A tryptophan on a helix, beside a strand with backbone available for pairing, is the landmark of this site on a polymerase nucleotidyl transferase domain-containing protein from Thermoprotei. The binder is a nanobody, numbered sequentially along its chain, as is the target. Every structure and binding outcome here is computed, and none has been measured.

Target sequence: MERTYRSRLLLLREWRSVAYRIARMIKNLYPEAEVYLIGGVAENRITVNSDIDVAIVFKKELVKNERIDILTRVWELMDNTIPLYYPIEIHILSTNEFMKVKSKKIKLV

Starting nanobody: EVQLQASGGGLVQAGGSLRLSCAASGSISDLFLVAWYRQSPGKERELVAKSLRGRISYADSVKGRFTISNDAAKNTVDLQMNSLKPEDTAVYYCNAAYYRSGSYITSIKSVWGQGTQVTVSS

Here is the predicted structure of the unmutated complex.
Amino acid sequence: MERTYRSRLLLLREWRSVAYRIARMIKNLYPEAEVYLIGGVAENRITVNSDIDVAIVFKKELVKNERIDILTRVWELMDNTIPLYYPIEIHILSTNEFMKVKSKKIKLV
Amino acid sequence: EVQLQASGGGLVQAGGSLRLSCAASGSISDLFLVAWYRQSPGKERELVAKSLRGRISYADSVKGRFTISNDAAKNTVDLQMNSLKPEDTAVYYCNAAYYRSGSYITSIKSVWGQGTQVTVSS
């Protein structure tokens, strides 16, 4: 739909405020984690298909169930705070996985 | 990437029923979140119903009348709408979030389907 397409693009233009709000929420929940913006938006490559890629970085390795639990809890917080139609992808990374991210990394908290 | 297709809209008289379906290109069991939203002309898109890891919630305006459920045979997430009112007239959209990963679940991504029109006449 044209209106949905335009809404998504307009929301991507507001990436900074959304990313920092999400990062603060995440830091309150997981004080041990660092939160970064990565991917195309971090490199100012914004298209209609772009996502706001938020990386939550932990110093320890995480097993599958821990990653699921963290992702679920973060998404629940976002559901109560920002519109769910916002084009966000949340990544759970260890320090080792984070070092392999090739895009620009902007520390949010 | 998961693709969503909403269907089942139409014209119905007040008090009637409709069943909307949201078909997914992947297995619906892999969906972390499924939600139905609606948008009336001149209004913001509003949440109608959601299932988050199987925990279901509804907007107050539809509680007791609408039911979200999975249909494993069709690989759809359905919205049964009963006791329809003219105020339920809207374009209905399905939205889903799913886990992405190869060896580990490392991210959640959200996607939208195209809308389906529901019109409830007096």

That tryptophan is the target's W75, touched at the start by the binder's F32, L33, A97, I108 and S110. The binder's CDR3 pairs with the target's strand at I90 and I92, while salt bridges reach the target's D51, D69, D79 and E89. Each variant makes substitutions in the incumbent, the best binder so far, and is compared with it.

## Variant 1: positions 33 and 107

What does L33Y/S107E do, in CDR1 and CDR3?

Prediction: The variant binds worse. Tyrosine keeps leucine's contact with the target's W75 and adds L84. Glutamate, however, replaces serine's hydrogen bond to the target's E89 with a nearby like charge, and the binder's I108 loses its backbone bond. Repulsion is plausible, though neither substitution is isolated.

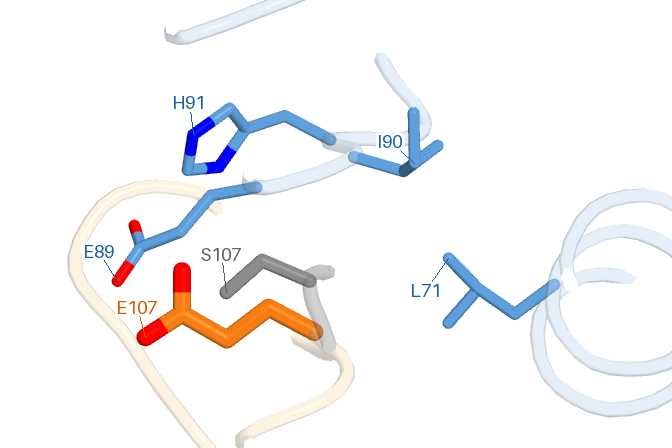
S107E near the target's E89 and H91, with the old side chain gray, the new one orange and target residues blue. These views use one predicted model apiece and draw its polar contacts as dashes; a bond that most other predictions lack is treated as absent in the text.

## Variant 2: positions 100 and 108

How does CDR3 respond to R100H/I108L?

Prediction: Binding is worse. Leucine preserves isoleucine's packing on the target's L71 and W75 and its backbone bond to I90. Histidine, shorter than arginine and mostly neutral, only grazes the target's E89, so the lost salt bridge is the likelier cause.

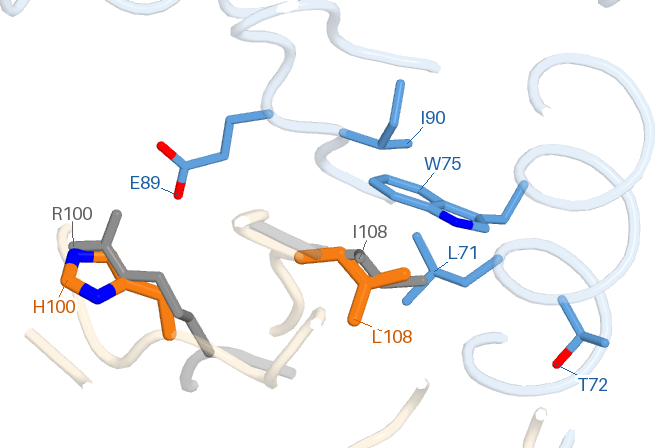
R100H/I108L with the target's L71, W75, E89 and I90.

## Variant 3: positions 32 and 108

What if I108L comes with a CDR1 change, as F32E/I108L?

Prediction: This pair binds worse, and no reliable pose emerges. In the incumbent, both positions lie against the target's W75. Putting a charge where phenylalanine covers that ring may be costly, but there are no new contacts to confirm it.

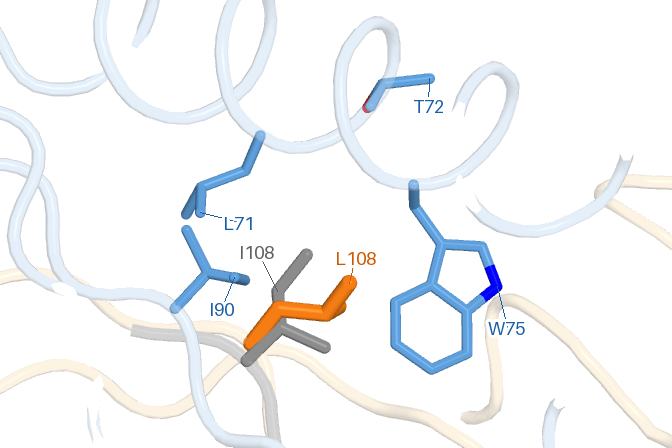
I108L beside the target's L71, W75 and I90.

## Variant 4: position 106

Does T106L, in CDR3, make a difference?

Prediction: Binding stays about the same. Threonine's backbone bond to the target's I92 disappears, while leucine packs against R67. The gain may offset the loss, and the incumbent stays.

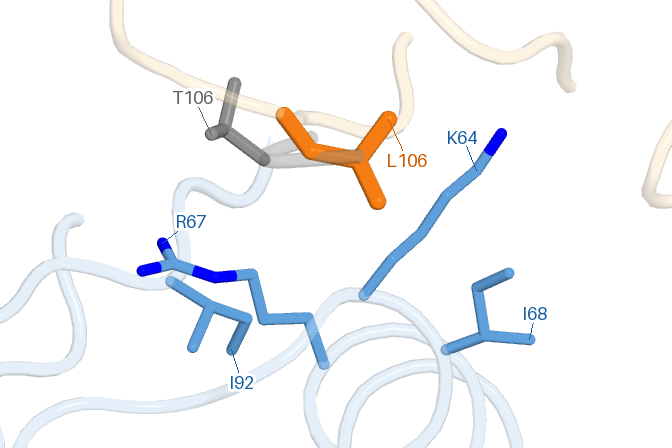
T106L among the target's K64, R67, I68 and I92.

## Variant 5: positions 33 and 97

What comes of L33I/A97L, in CDR1 and CDR3?

Prediction: The variant binds about as well as the incumbent and is not kept. Both positions still touch the target's W75, and isoleucine also reaches L84. The pose shifts, costing the binder's I108 its backbone bond and S110 its contact with W75. Extra bulk here seems to rearrange the interface without improving it.

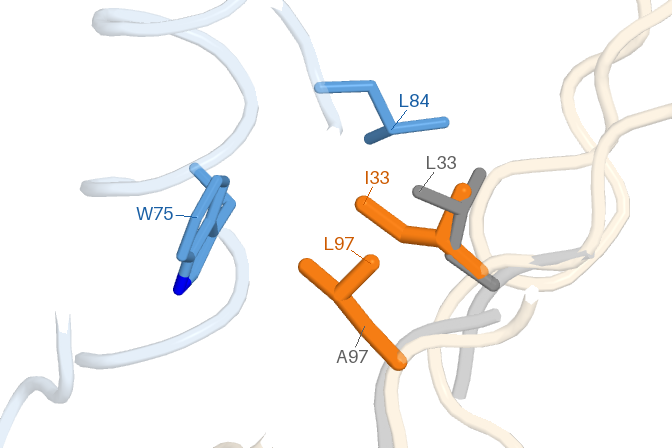
L33I/A97L near the target's W75 and L84.

## Variant 6: positions 106 and 107

How do the CDR3 neighbors T106F/S107N fare?

Prediction: Together they bind worse. Phenylalanine keeps the backbone bond to the target's I92 and adds packing on R67, I68 and L71, while asparagine retains serine's hydrogen bond to E89. The pose shifts and the binder's R100 stops packing on E89, but the contacts offer no clear explanation.

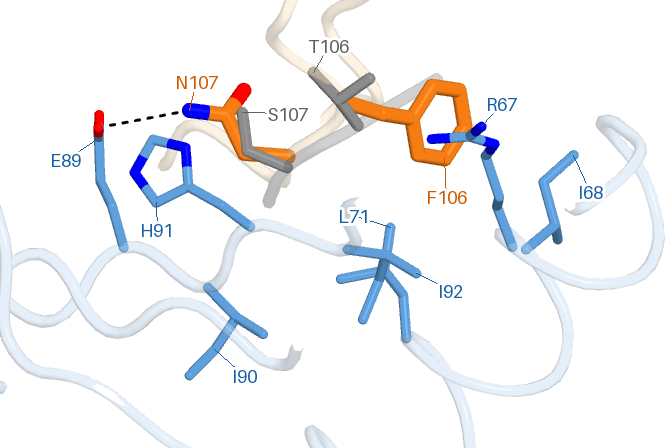
T106F/S107N with the target's R67, I68, L71, E89 and H91.

## Variant 7: positions 108 and 109

What follows from I108F/K109N, further along CDR3?

Prediction: The nanobody binds worse. Phenylalanine keeps the target's W75 but loses L71 and the backbone bond to I90. Asparagine gives up lysine's salt bridge to the target's D51 and merely brushes I88. The binder's F32 and A97 also leave W75, so crowding, lost charge or both could be responsible.

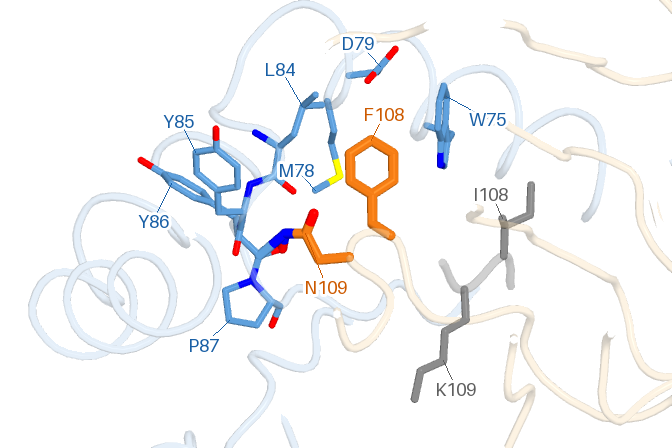
I108F/K109N near the target's W75, L84 and Y85, with the old binder laid onto the new pose.

## Variant 8: position 107

What is the effect of S107P alone?

Prediction: Proline binds worse than serine here. It still packs on the target's E89 but loses the hydrogen bond and the contact with H91. The binder's neighboring T106 also loses its backbone bond to the target's I92, suggesting that the rigid ring disturbs strand pairing.

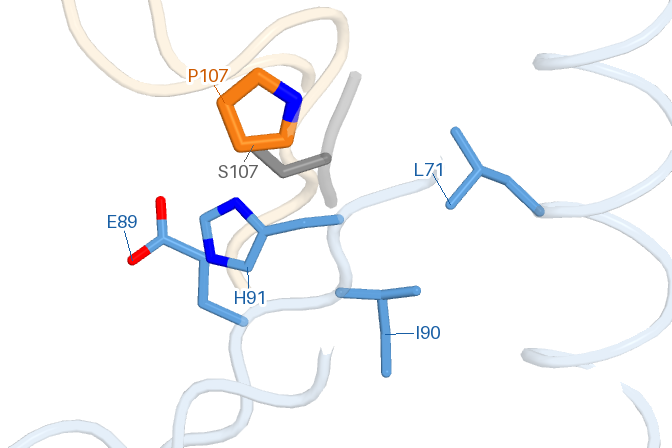
S107P beside the target's E89, I90 and H91.

## Variant 9: position 107

And S107K, which puts a positive charge in the same place?

Prediction: Binding comes out worse. Lysine forms a salt bridge with the target's E89 and still packs on H91, but the binder's R100 loses both its bridge and its packing with E89. The new charge appears to displace an existing partner.

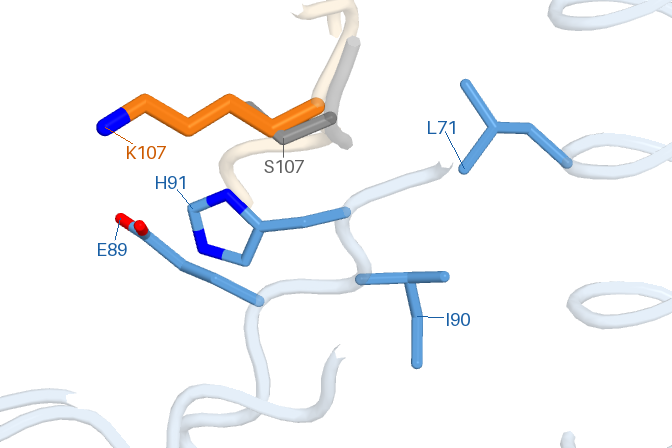
S107K with the target's E89, I90 and H91.

## Variant 10: positions 52 and 109

Where does L52K/K109Y, in CDR2 and CDR3, leave the design?

Prediction: It binds far worse, with no dependable pose. The incumbent's leucine packs on the target's E76, and its lysine bridges to D51. Tyrosine cannot supply that charge, but the blame cannot be divided between the substitutions.

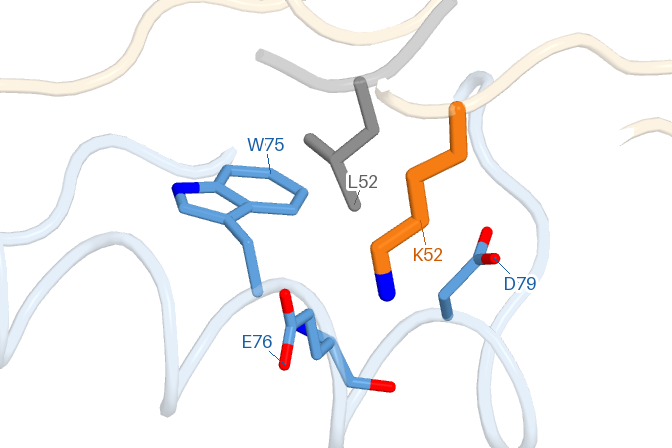
L52K near the target's W75, E76 and D79.

## Variant 11: positions 32 and 107

What about the conservative pair F32Y/S107T?

Prediction: This variant binds worse, and its placement is uncertain. It adds a hydroxyl to the ring that meets the target's T72 and W75, and a methyl to the serine beside E89. Either spot may be short of room, though no trustworthy contacts show which.

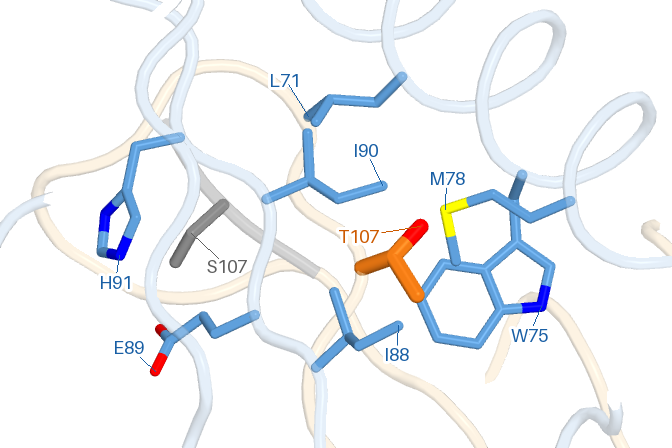
S107T near the target's E89, I90 and H91, with the variant laid onto the earlier design's pose.

## Variant 12: position 107

How does S107D compare with serine?

Prediction: Aspartate binds worse and yields no convincing pose. It would set a negative charge beside the target's E89, where serine makes a hydrogen bond. Repulsion may contribute, but lysine and proline also fare worse, suggesting a broader preference for a small, neutral, unconstrained residue.

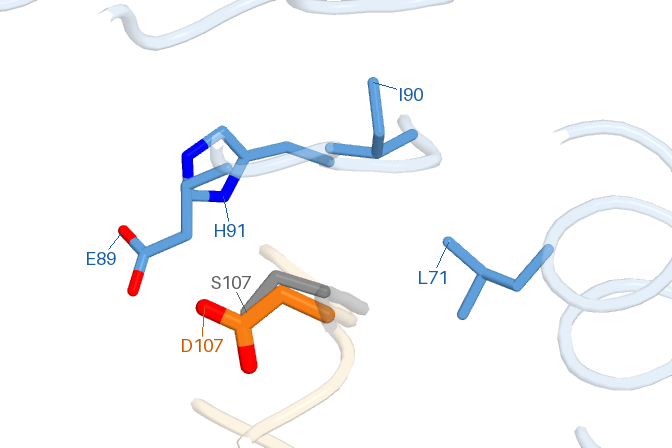
S107D beside the target's E89, I90 and H91.

## Variant 13: position 50

What happens with K50Q, in CDR2?

Prediction: The change makes binding worse. Lysine's salt bridge to the target's D79 gives way to faint contacts with R3, D79 and L84, and the binder's S110 leaves W75. With only one substitution, this is good evidence that the positive charge is useful.

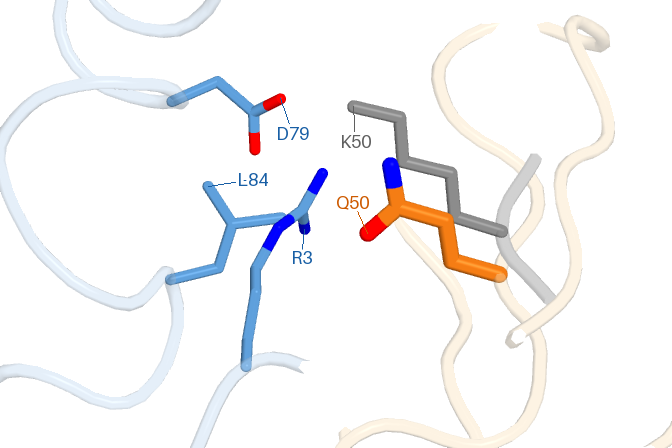
K50Q among the target's R3, D79 and L84.

## Variant 14: position 33

What does L33S do in CDR1?

Prediction: Serine binds better, and this variant becomes the incumbent. Leucine's packing on the target's W75 is replaced by a hydrogen bond to it. The binder's F32 gains contact with the target's L71, and framework residues Y37 and L47 reach D79, although Y99 leaves the target's I68. A small polar side chain may let the surfaces settle closer, which the bulkier isoleucine and tyrosine would not allow.

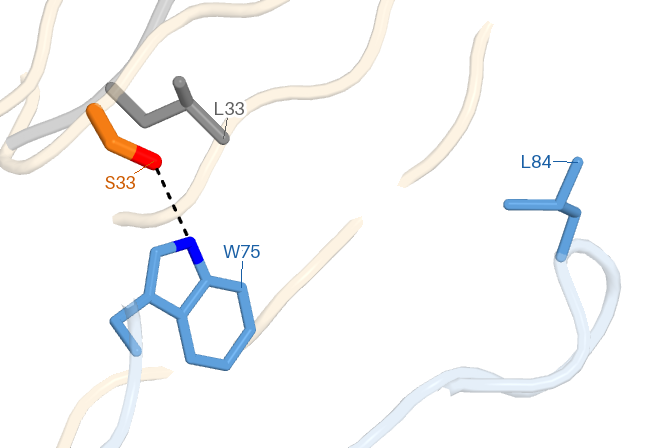
L33S with the target's W75 and L84.

## Variant 15: positions 107 and 110

With S33 in place, how does S107K/S110D fare in CDR3?

Prediction: Binding is far worse, and no credible pose is found. The incumbent's S110 packs on the target's W75 and pairs with the backbone of I88, a snug setting that may not suit a charge. S107K is already unfavorable alone in the starting design, so aspartate's share is uncertain.

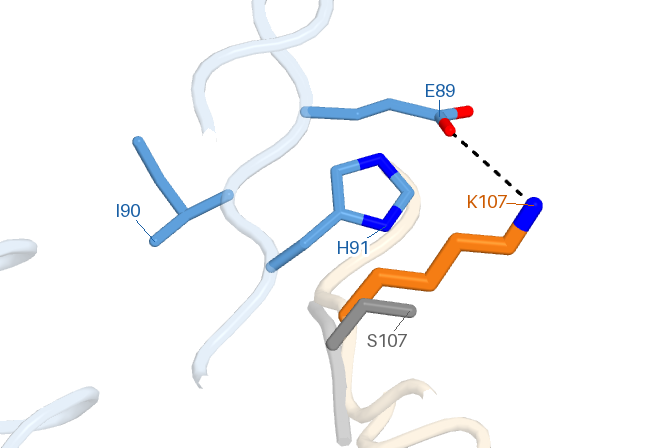
S107K near the target's E89, I90 and H91.

## Variant 16: positions 53 and 105

What results from R53K/I105P, in CDR2 and CDR3?

Prediction: The pair binds better and joins S33 in the new incumbent. Lysine keeps contact with the target's I68 but gives up arginine's salt bridge to D69 and hydrogen bond to T72. Proline retains isoleucine's packing on the target's K64 and I68 and adds R67. The binder's T106 gains a hydrogen bond to that arginine, while S107 lets go of the target's E89. Proline may steady the loop, but neither substitution can be credited alone.

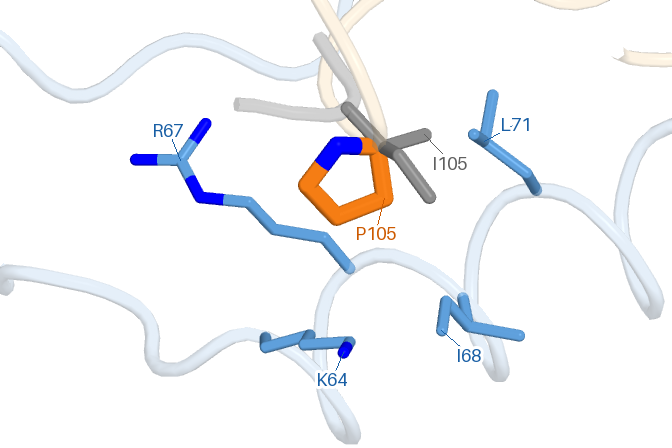
I105P against the target's K64, R67, I68 and L71.

## Variant 17: positions 32 and 108

How does this incumbent take F32L/I108L?

Prediction: The variant binds worse and is set aside. Of phenylalanine's contacts with the target's L71, T72 and W75, leucine keeps only W75. The binder's L108 holds its backbone bond to the target's I90 but no longer packs on it. The pose shifts, pulling the binder's P105 from the target's K64 and R67. Reduced coverage of the helix is a plausible cause.

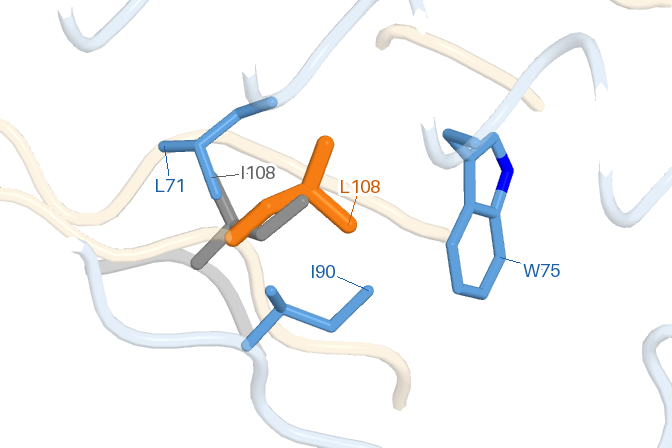
I108L beside the target's L71, W75 and I90.

## What the target asks for

The best design overall carries L33S/R53K/I105P. It is predicted to bind far better than the start, with moderate confidence in its interface.

Final nanobody: EVQLQASGGGLVQAGGSLRLSCAASGSISDLFSVAWYRQSPGKERELVAKSLKGRISYADSVKGRFTISNDAAKNTVDLQMNSLKPEDTAVYYCNAAYYRSGSYPTSIKSVWGQGTQVTVSS

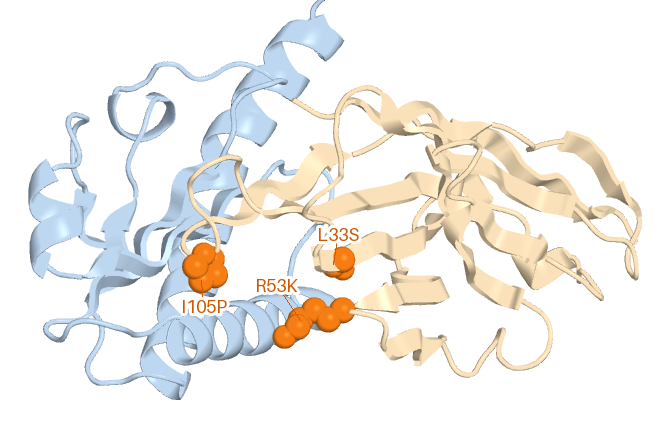
The whole final complex, with the target pale blue, the binder pale orange and side chains that differ from the start as orange spheres.

The predictions favor surrounding the target's W75 and L71 with the binder's aromatic F32 and branched I108, with a small hydrogen-bonding serine at 33. Every variant altering 32 or 108 fares worse, although each carries a second substitution. Added bulk at 33 and 97 together brings no benefit.

Along the target's strand, they favor backbone pairing from binder positions 106, 108 and 110, with serine kept at 107 and, less certainly, at 110. Proline at 105, against the target's helix, is favored together with lysine at 53.

The target's acidic residues appear to want positive partners: the binder's K50 for D79, R100 for E89 and K109 for D51, with the clearest evidence for K50. The predictions argue against removing those charges, placing either charge or a proline at 107, and adding acidic side chains beside the target's W75.